# A nanobody against a bacterial cytotoxin

The starting design is a nanobody that meets its target, a bacterial cytotoxin, almost entirely through its CDR3 loop, which lies across a helix and a neighbouring strand.

Target sequence: MQVRDRVKKTLRLLADNPHHPSLRMKKMEGTADIWEVWVSMDMRITFQIRSDVLVLRKVGKHDILKNP

Starting nanobody: QVQLQESGGGLVQAGGSLTLSCAVSGLTFIIKTVGWFRQAPGKEREFVAAIDTGDGSTYYTDSVKGRFTISRDNAKNTVFLQMNSLKPEDTAVYYCAATRFVLGDVPGNDSVYLYWGQGTQVTVSS

Computed backbone of the complex, before any changes:
């Protein structure tokens, strides 16, 4: 599966069921409301939750977590 | 389900103008960002422009800034790409794309766009 297809699948799951265990969603410590989910072992998505809207921040390898 | 339909492509001489339209239908209320991408033969698809359907914020790739304008007709769920001062290097198939996410730093990442149109050809002759 191409990385782009994995990201799209992850984003569809996040939109439909953010509590799905495969997402491993967690709030990032030391940040103001920045969350992460897992796309794969080495790929992450970071986002903010505002009201009922998800604001995507970064998509990439887990080193994006240095500046989420 | 969301469907996107592009229109307005065609053949134009360099220096000319075209307006592309993207009609958004279906569950339109879930769409938070609409963008345009383009793909020339043998090249990777690249970001052109995007608009936030809520606050109207716009984003452009550097090569089109000052020449292209993205806008939205809220009453008709239609997004427009006004293309002025067209160059032969603007020749491509142009795709409308949409997502249910607000896109902060990633409006140019095509992986975050969940719905895609079929494309419209723009050809700019020298």

Residues are numbered sequentially along each chain, not by an antibody scheme. All structures and changes in binding described here are computed predictions, not measurements.

Along the strand, the nanobody's V102 forms backbone hydrogen bonds with target L54 and L56, and G104 adds another with target L56. Its F101 lies between helix and strand, against target L11, A15, L54 and L56, while L103, V106 and V112 also gather around target L56. On the helix, the nanobody's R100 and D110 form salt bridges with target D16 and R4, respectively, and L114 rests against target K8 and R12.

Each mutant is compared with its parent, the best design so far. All changes are in the nanobody, and residues of the toxin are labelled "target".

## Where helix and strand meet

R100W+L103F+V106D is predicted to be deleterious. In the parent, R100 touches target A15 and pairs with D16, L103 rests on target L56, and V106 lies against target L56 and K58. The mutant has no reliable modelled pose, so its contacts are unknown. Tryptophan cannot form the salt bridge, phenylalanine needs more room, and aspartate brings charge beside a leucine. Any of these could contribute.

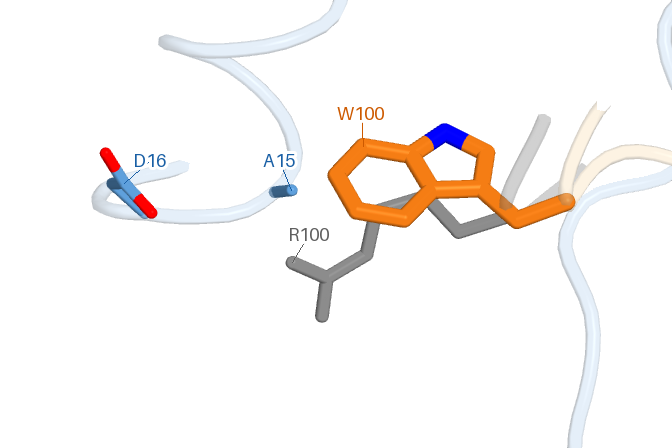
R100W beside target A15 and D16, with the old side chain in gray, the new one in orange and target residues in blue. In every panel, a dashed line is a polar contact in that particular model; some don't hold up in repeat predictions, and the text doesn't count them.

The mutant F101V+D105Y is predicted to be strongly deleterious, and it cannot be placed with confidence. Valine is probably too short to span the hydrophobic patch that F101 covers, from target L11 and A15 to L54 and L56. D105 only grazes target L56 and R57, so the part played by its replacement is unclear.

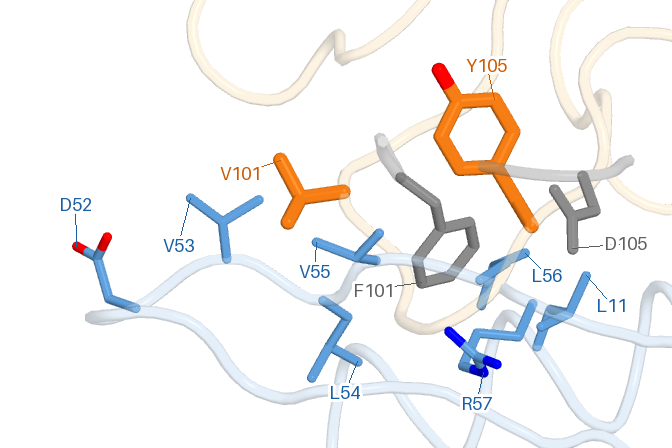
F101V+D105Y laid onto the parent's pose, with target L11 and the stretch from D52 to R57.

For G104I+Y113D, the prediction is again strongly deleterious, with no dependable pose. G104 binds target L56 through its backbone, which isoleucine could in principle also do. Y113 only brushes target K8, though an aspartate here might disturb how the loop is supported. The parent's contacts do not explain the loss.

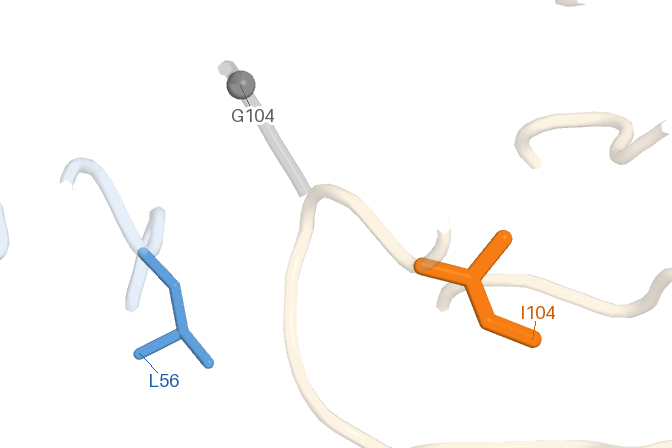
G104I laid onto the parent's pose, beside target L56.

F101L+D110W is predicted to be highly deleterious. Leucine keeps position 101 hydrophobic but lacks the broad ring that lies against target L11, A15, L54 and L56. Tryptophan removes the charge that D110 offers to target R4. No clear pose emerges, and either loss may matter.

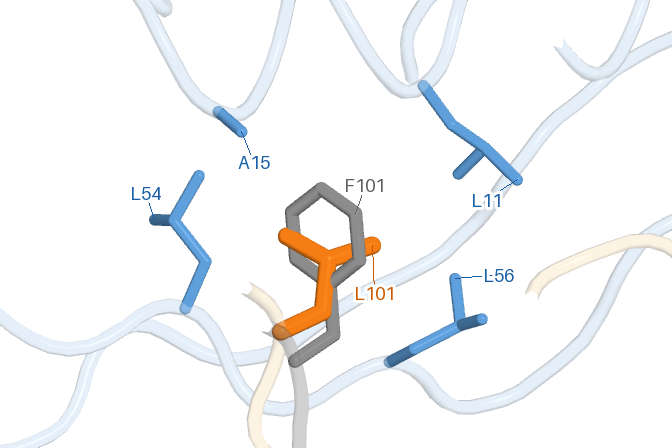
F101L among target L11, A15, L54 and L56.

A strongly deleterious effect is also predicted for F101I+V102W+L114Y, whose placement is uncertain. Isoleucine removes the ring from the hydrophobic patch, and tryptophan adds bulk where V102 lies over target V53 and V55. Tyrosine enlarges position 114, which meets target K8 and R12 and hydrogen-bonds to R12 through its backbone. A poorer fit is plausible at any of these sites.

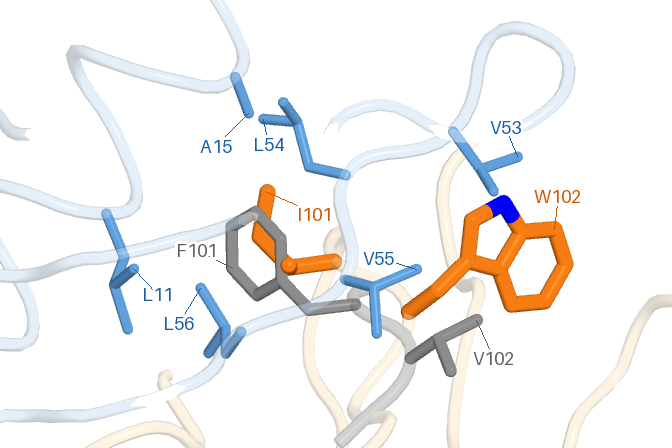
F101I+V102W with target L11, A15 and V53 to L56.

## The strand and its flanking contacts

V102R+D105E+N109L is predicted to be beneficial. R102 keeps valine's contacts with target V53 and V55 and its backbone bonds to L54 and L56. Arginine can do this because its charged tip sits on a long, nonpolar stem. E105 remains peripheral, now brushing target K58 as well as L56 and R57. The clearest difference is at 109, where asparagine hardly reached target V59 and leucine sits against it. That hydrophobic contact may account for the gain, although the changes are not tested separately. This mutant becomes the parent.

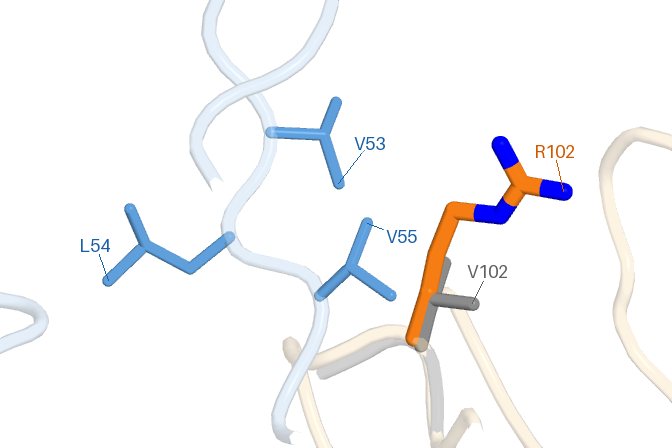
V102R beside target V53, L54 and V55.

F101M+L109N is predicted to be strongly deleterious and yields no trustworthy pose. Returning to asparagine probably gives up the contact with target V59, while flexible methionine replaces the rigid ring between helix and strand. The starting design has a defined pose with N109, which casts suspicion on F101M without isolating it.

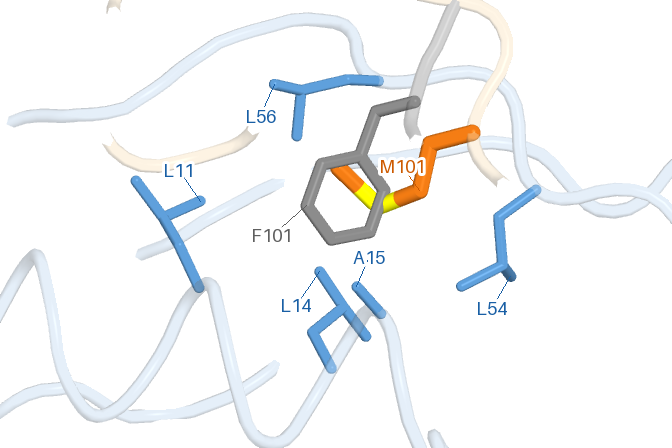
F101M with target L11, L14, A15, L54 and L56.

## Along the helix

With L109M+L114K, the predicted effect is severely deleterious, and the pose is unresolved. Methionine is a fairly mild substitute for the leucine touching target V59. Lysine, however, puts a positive charge where L114 lies against target R12, near K8. Repulsion is a reasonable inference, though it may not be the whole cause.

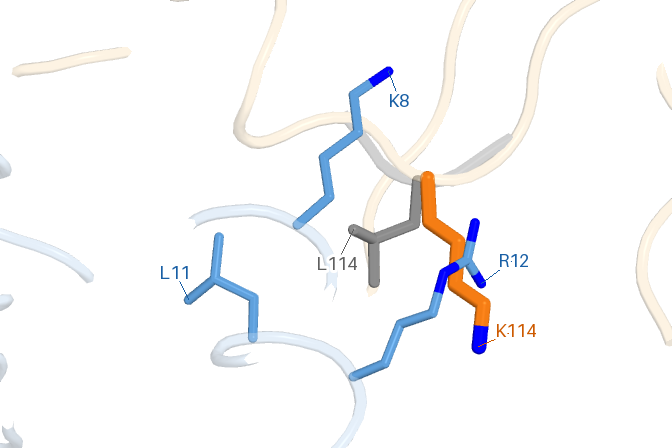
L114K laid onto the parent's pose, near target K8, L11 and R12.

L109F+S111H is likewise predicted to be strongly deleterious. In the parent, L109 meets target V59 and the small S111 fits against target R4 and V7. Both changes introduce rings, which may crowd these sites, but there is no reliable pose in which to check.

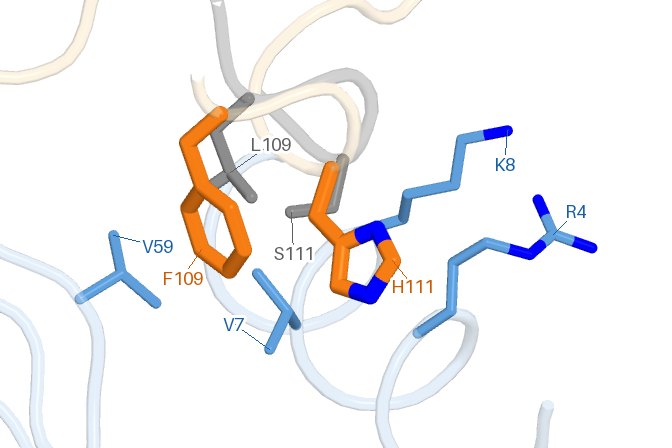
L109F+S111H with target R4, V7, K8 and V59.

The prediction for F101M+L114V is strongly deleterious, this time with a defined but shifted pose. M101 still touches target A15, L54 and L56 but no longer reaches L11. V114 meets target A15, giving up leucine's contact and backbone bond with target R12. S111 gains contact with target K8, and the framework residue R45 moves away from that like charge. Meanwhile, R100 loses its salt bridge to target D16 and L109 leaves target V59. Modest hydrophobic substitutions can thus be accompanied by rearrangement across the whole loop.

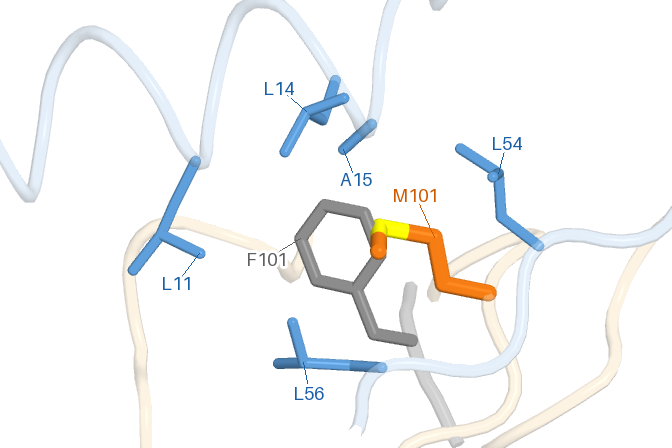
F101M in the F101M+L114V mutant, with target L11, L14, A15, L54 and L56.

## The loop around target L56

R100H+G104V is predicted to be beneficial. H100 stays against target A15 but lacks the salt bridge to D16, so that pairing appears dispensable. V104 preserves the backbone bond to target L56. Nearby, E105 settles against target K58, while V106 loosens its contact with target L56. Valine is less flexible than glycine and may steady the loop, though the contacts do not establish this. Its acceptance also suggests that the earlier G104I+Y113D result was not simply a need for glycine. Both changes are carried forward.

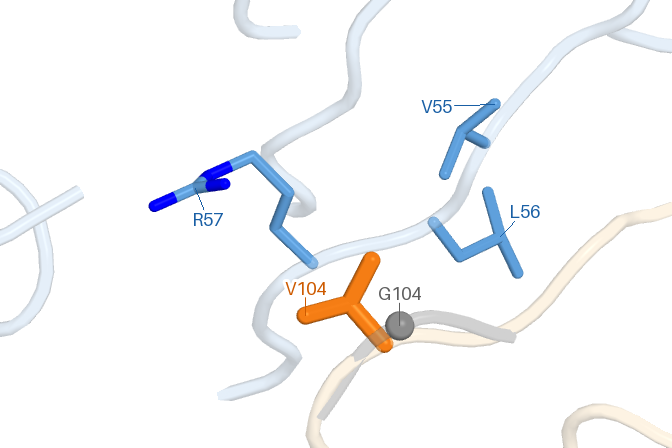
G104V beside target V55, L56 and R57.

E105D+V106F is predicted to be strongly deleterious. The shorter D105 only skims target R57 and K58, where glutamate lay against K58. F106 makes fuller contact with target L56 through V59 than the parent's valine, and R45 is no longer close to target K8. These last two effects look favorable, so the contacts explain the result poorly. A side chain that touches more of the target does not necessarily improve the design.

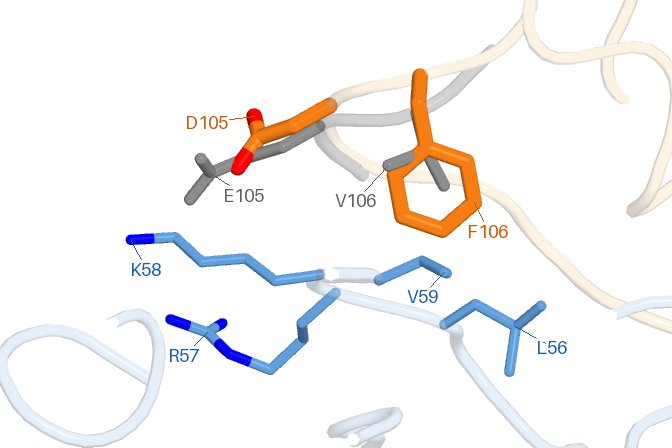
E105D+V106F along target L56, R57, K58 and V59.

F101W+Y113I+L114N is predicted to be very deleterious, with no settled pose. Tryptophan keeps an aromatic ring at 101 but may be too large for the site formed by target L11, L54 and L56. Asparagine replaces the nonpolar side chain lying along target R12, and isoleucine replaces a tyrosine that scarcely meets target K8. Their separate effects are unknown.

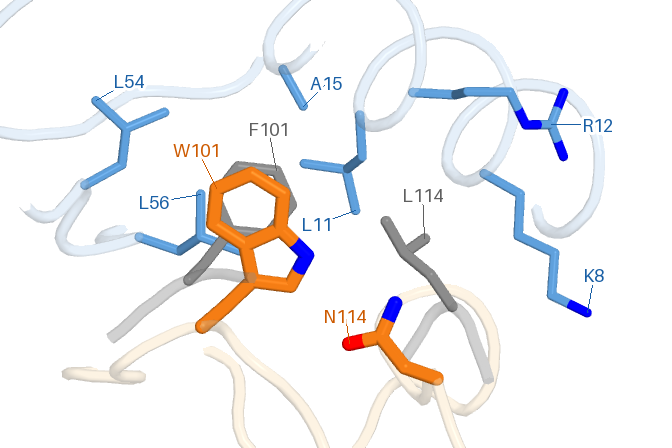
F101W and L114N with target K8, L11, R12, A15, L54 and L56.

For L103H+L114M, the predicted outcome is strongly deleterious, and the nanobody's position is again uncertain. Histidine brings a polar ring to the contact with target L56. Methionine keeps position 114 nonpolar but changes its shape against target R12. Leucine may fit better at either site, or at both.

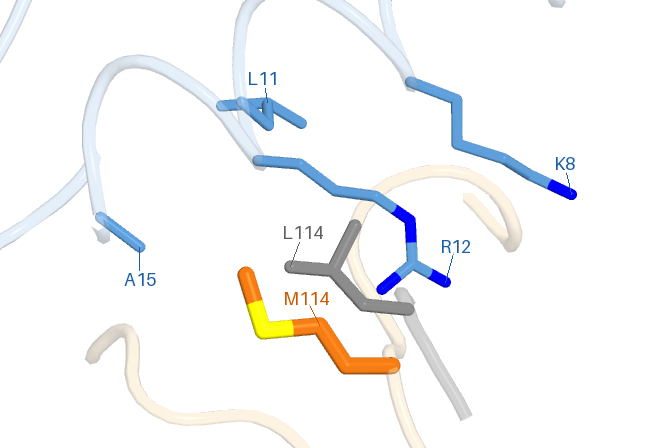
L114M near target K8, L11, R12 and A15.

Although chemically conservative, L103I+E105Q is predicted to be strongly deleterious. Isoleucine branches closer to the backbone than leucine and retains only a glancing contact with target L56. Q105 lies against target R57 instead of K58 and has no negative charge to complement either. Both shape and charge may contribute.

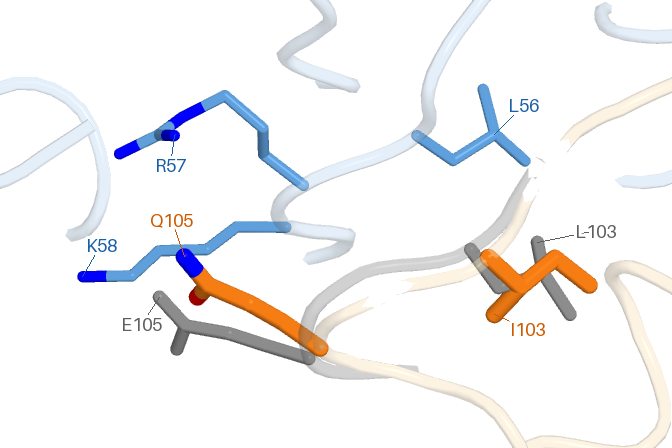
L103I+E105Q beside target L56, R57 and K58.

## The edges of the interface

R102V+S111R+Y113F is predicted to be markedly deleterious. V102 keeps the contacts with target V53 and V55 and the backbone bonds to L54 and L56. F113 grazes target K8 as tyrosine did, and F101 gains a contact with target L14. R111 still touches target V7 but loses serine's contact with R4. A large cation may suit this basic part of the helix poorly, though the other changes cannot be excluded.

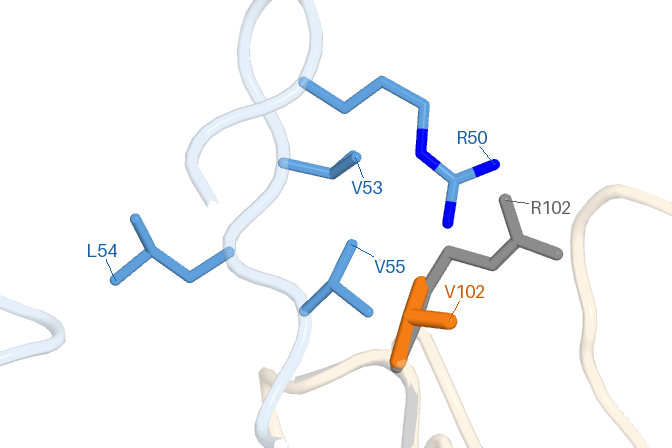
R102V with target R50, V53, L54 and V55.

H100R+P107Y is predicted to be beneficial. R100 touches target A15 as histidine did, without recovering the salt bridge to D16. Neither proline nor tyrosine at 107 makes a lasting contact with the target. V106 regains firm contact with target L56 and K58, while E105 loses its hold on K58. Replacing proline may let the loop settle differently, but no new direct contact at either changed position explains the gain. Both changes are kept.

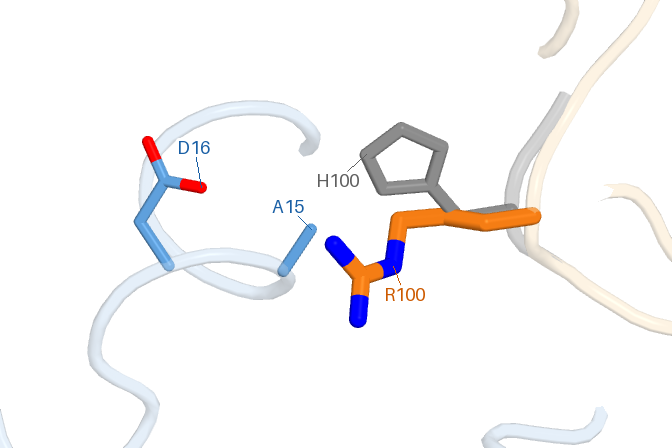
H100R beside target A15 and D16.

## What the target favors

This last mutant is the best design overall and is predicted to be strongly beneficial relative to the start, with a confidently modelled interface. It carries V102R+G104V+D105E+P107Y+N109L, and position 100 is arginine once more.

Final nanobody: QVQLQESGGGLVQAGGSLTLSCAVSGLTFIIKTVGWFRQAPGKEREFVAAIDTGDGSTYYTDSVKGRFTISRDNAKNTVFLQMNSLKPEDTAVYYCAATRFRLVEVYGLDSVYLYWGQGTQVTVSS

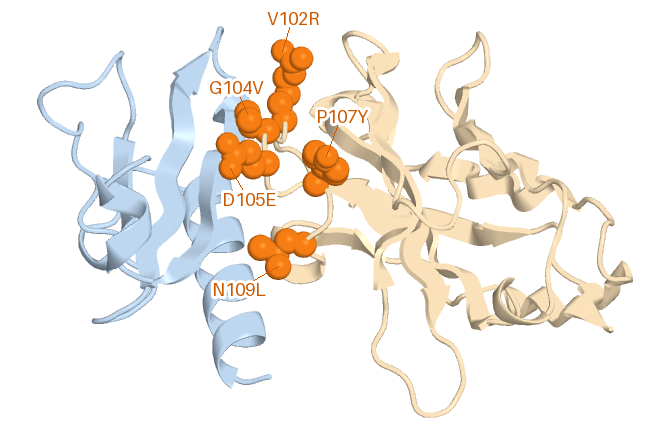
The final complex, with the target in pale blue, the nanobody in pale orange and side chains that differ from the start as orange spheres.

The predictions favor a loop that pairs its backbone with target L54 and L56, through positions 102 and 104, and covers the hydrophobic surface between strand and helix. They favor phenylalanine at 101, against target L11, A15, L54 and L56, and leucine at 103 and 114, against target L56 and R12, respectively. Every mutant altering one of these three is predicted to be deleterious, although each also carries other changes.

Around this core, the favored design has valines at 106 and 112 against target L56, valine at 104 against target R57, and leucine at 109 against target V59. A small serine at 111 and an aspartate at 110 suit the helix near target R4. Arginine fits at 102, over target V53 and V55, and glutamate is retained at 105 near the strand's basic residues. A salt bridge from position 100 to target D16 appears optional.

The predictions argue against resizing the ring at 101, putting polar residues at 103 or 114, and adding bulk at 106 or 111 or positive charge beside the basic helix. Because the changes come in combinations, these preferences remain inferences about individual positions.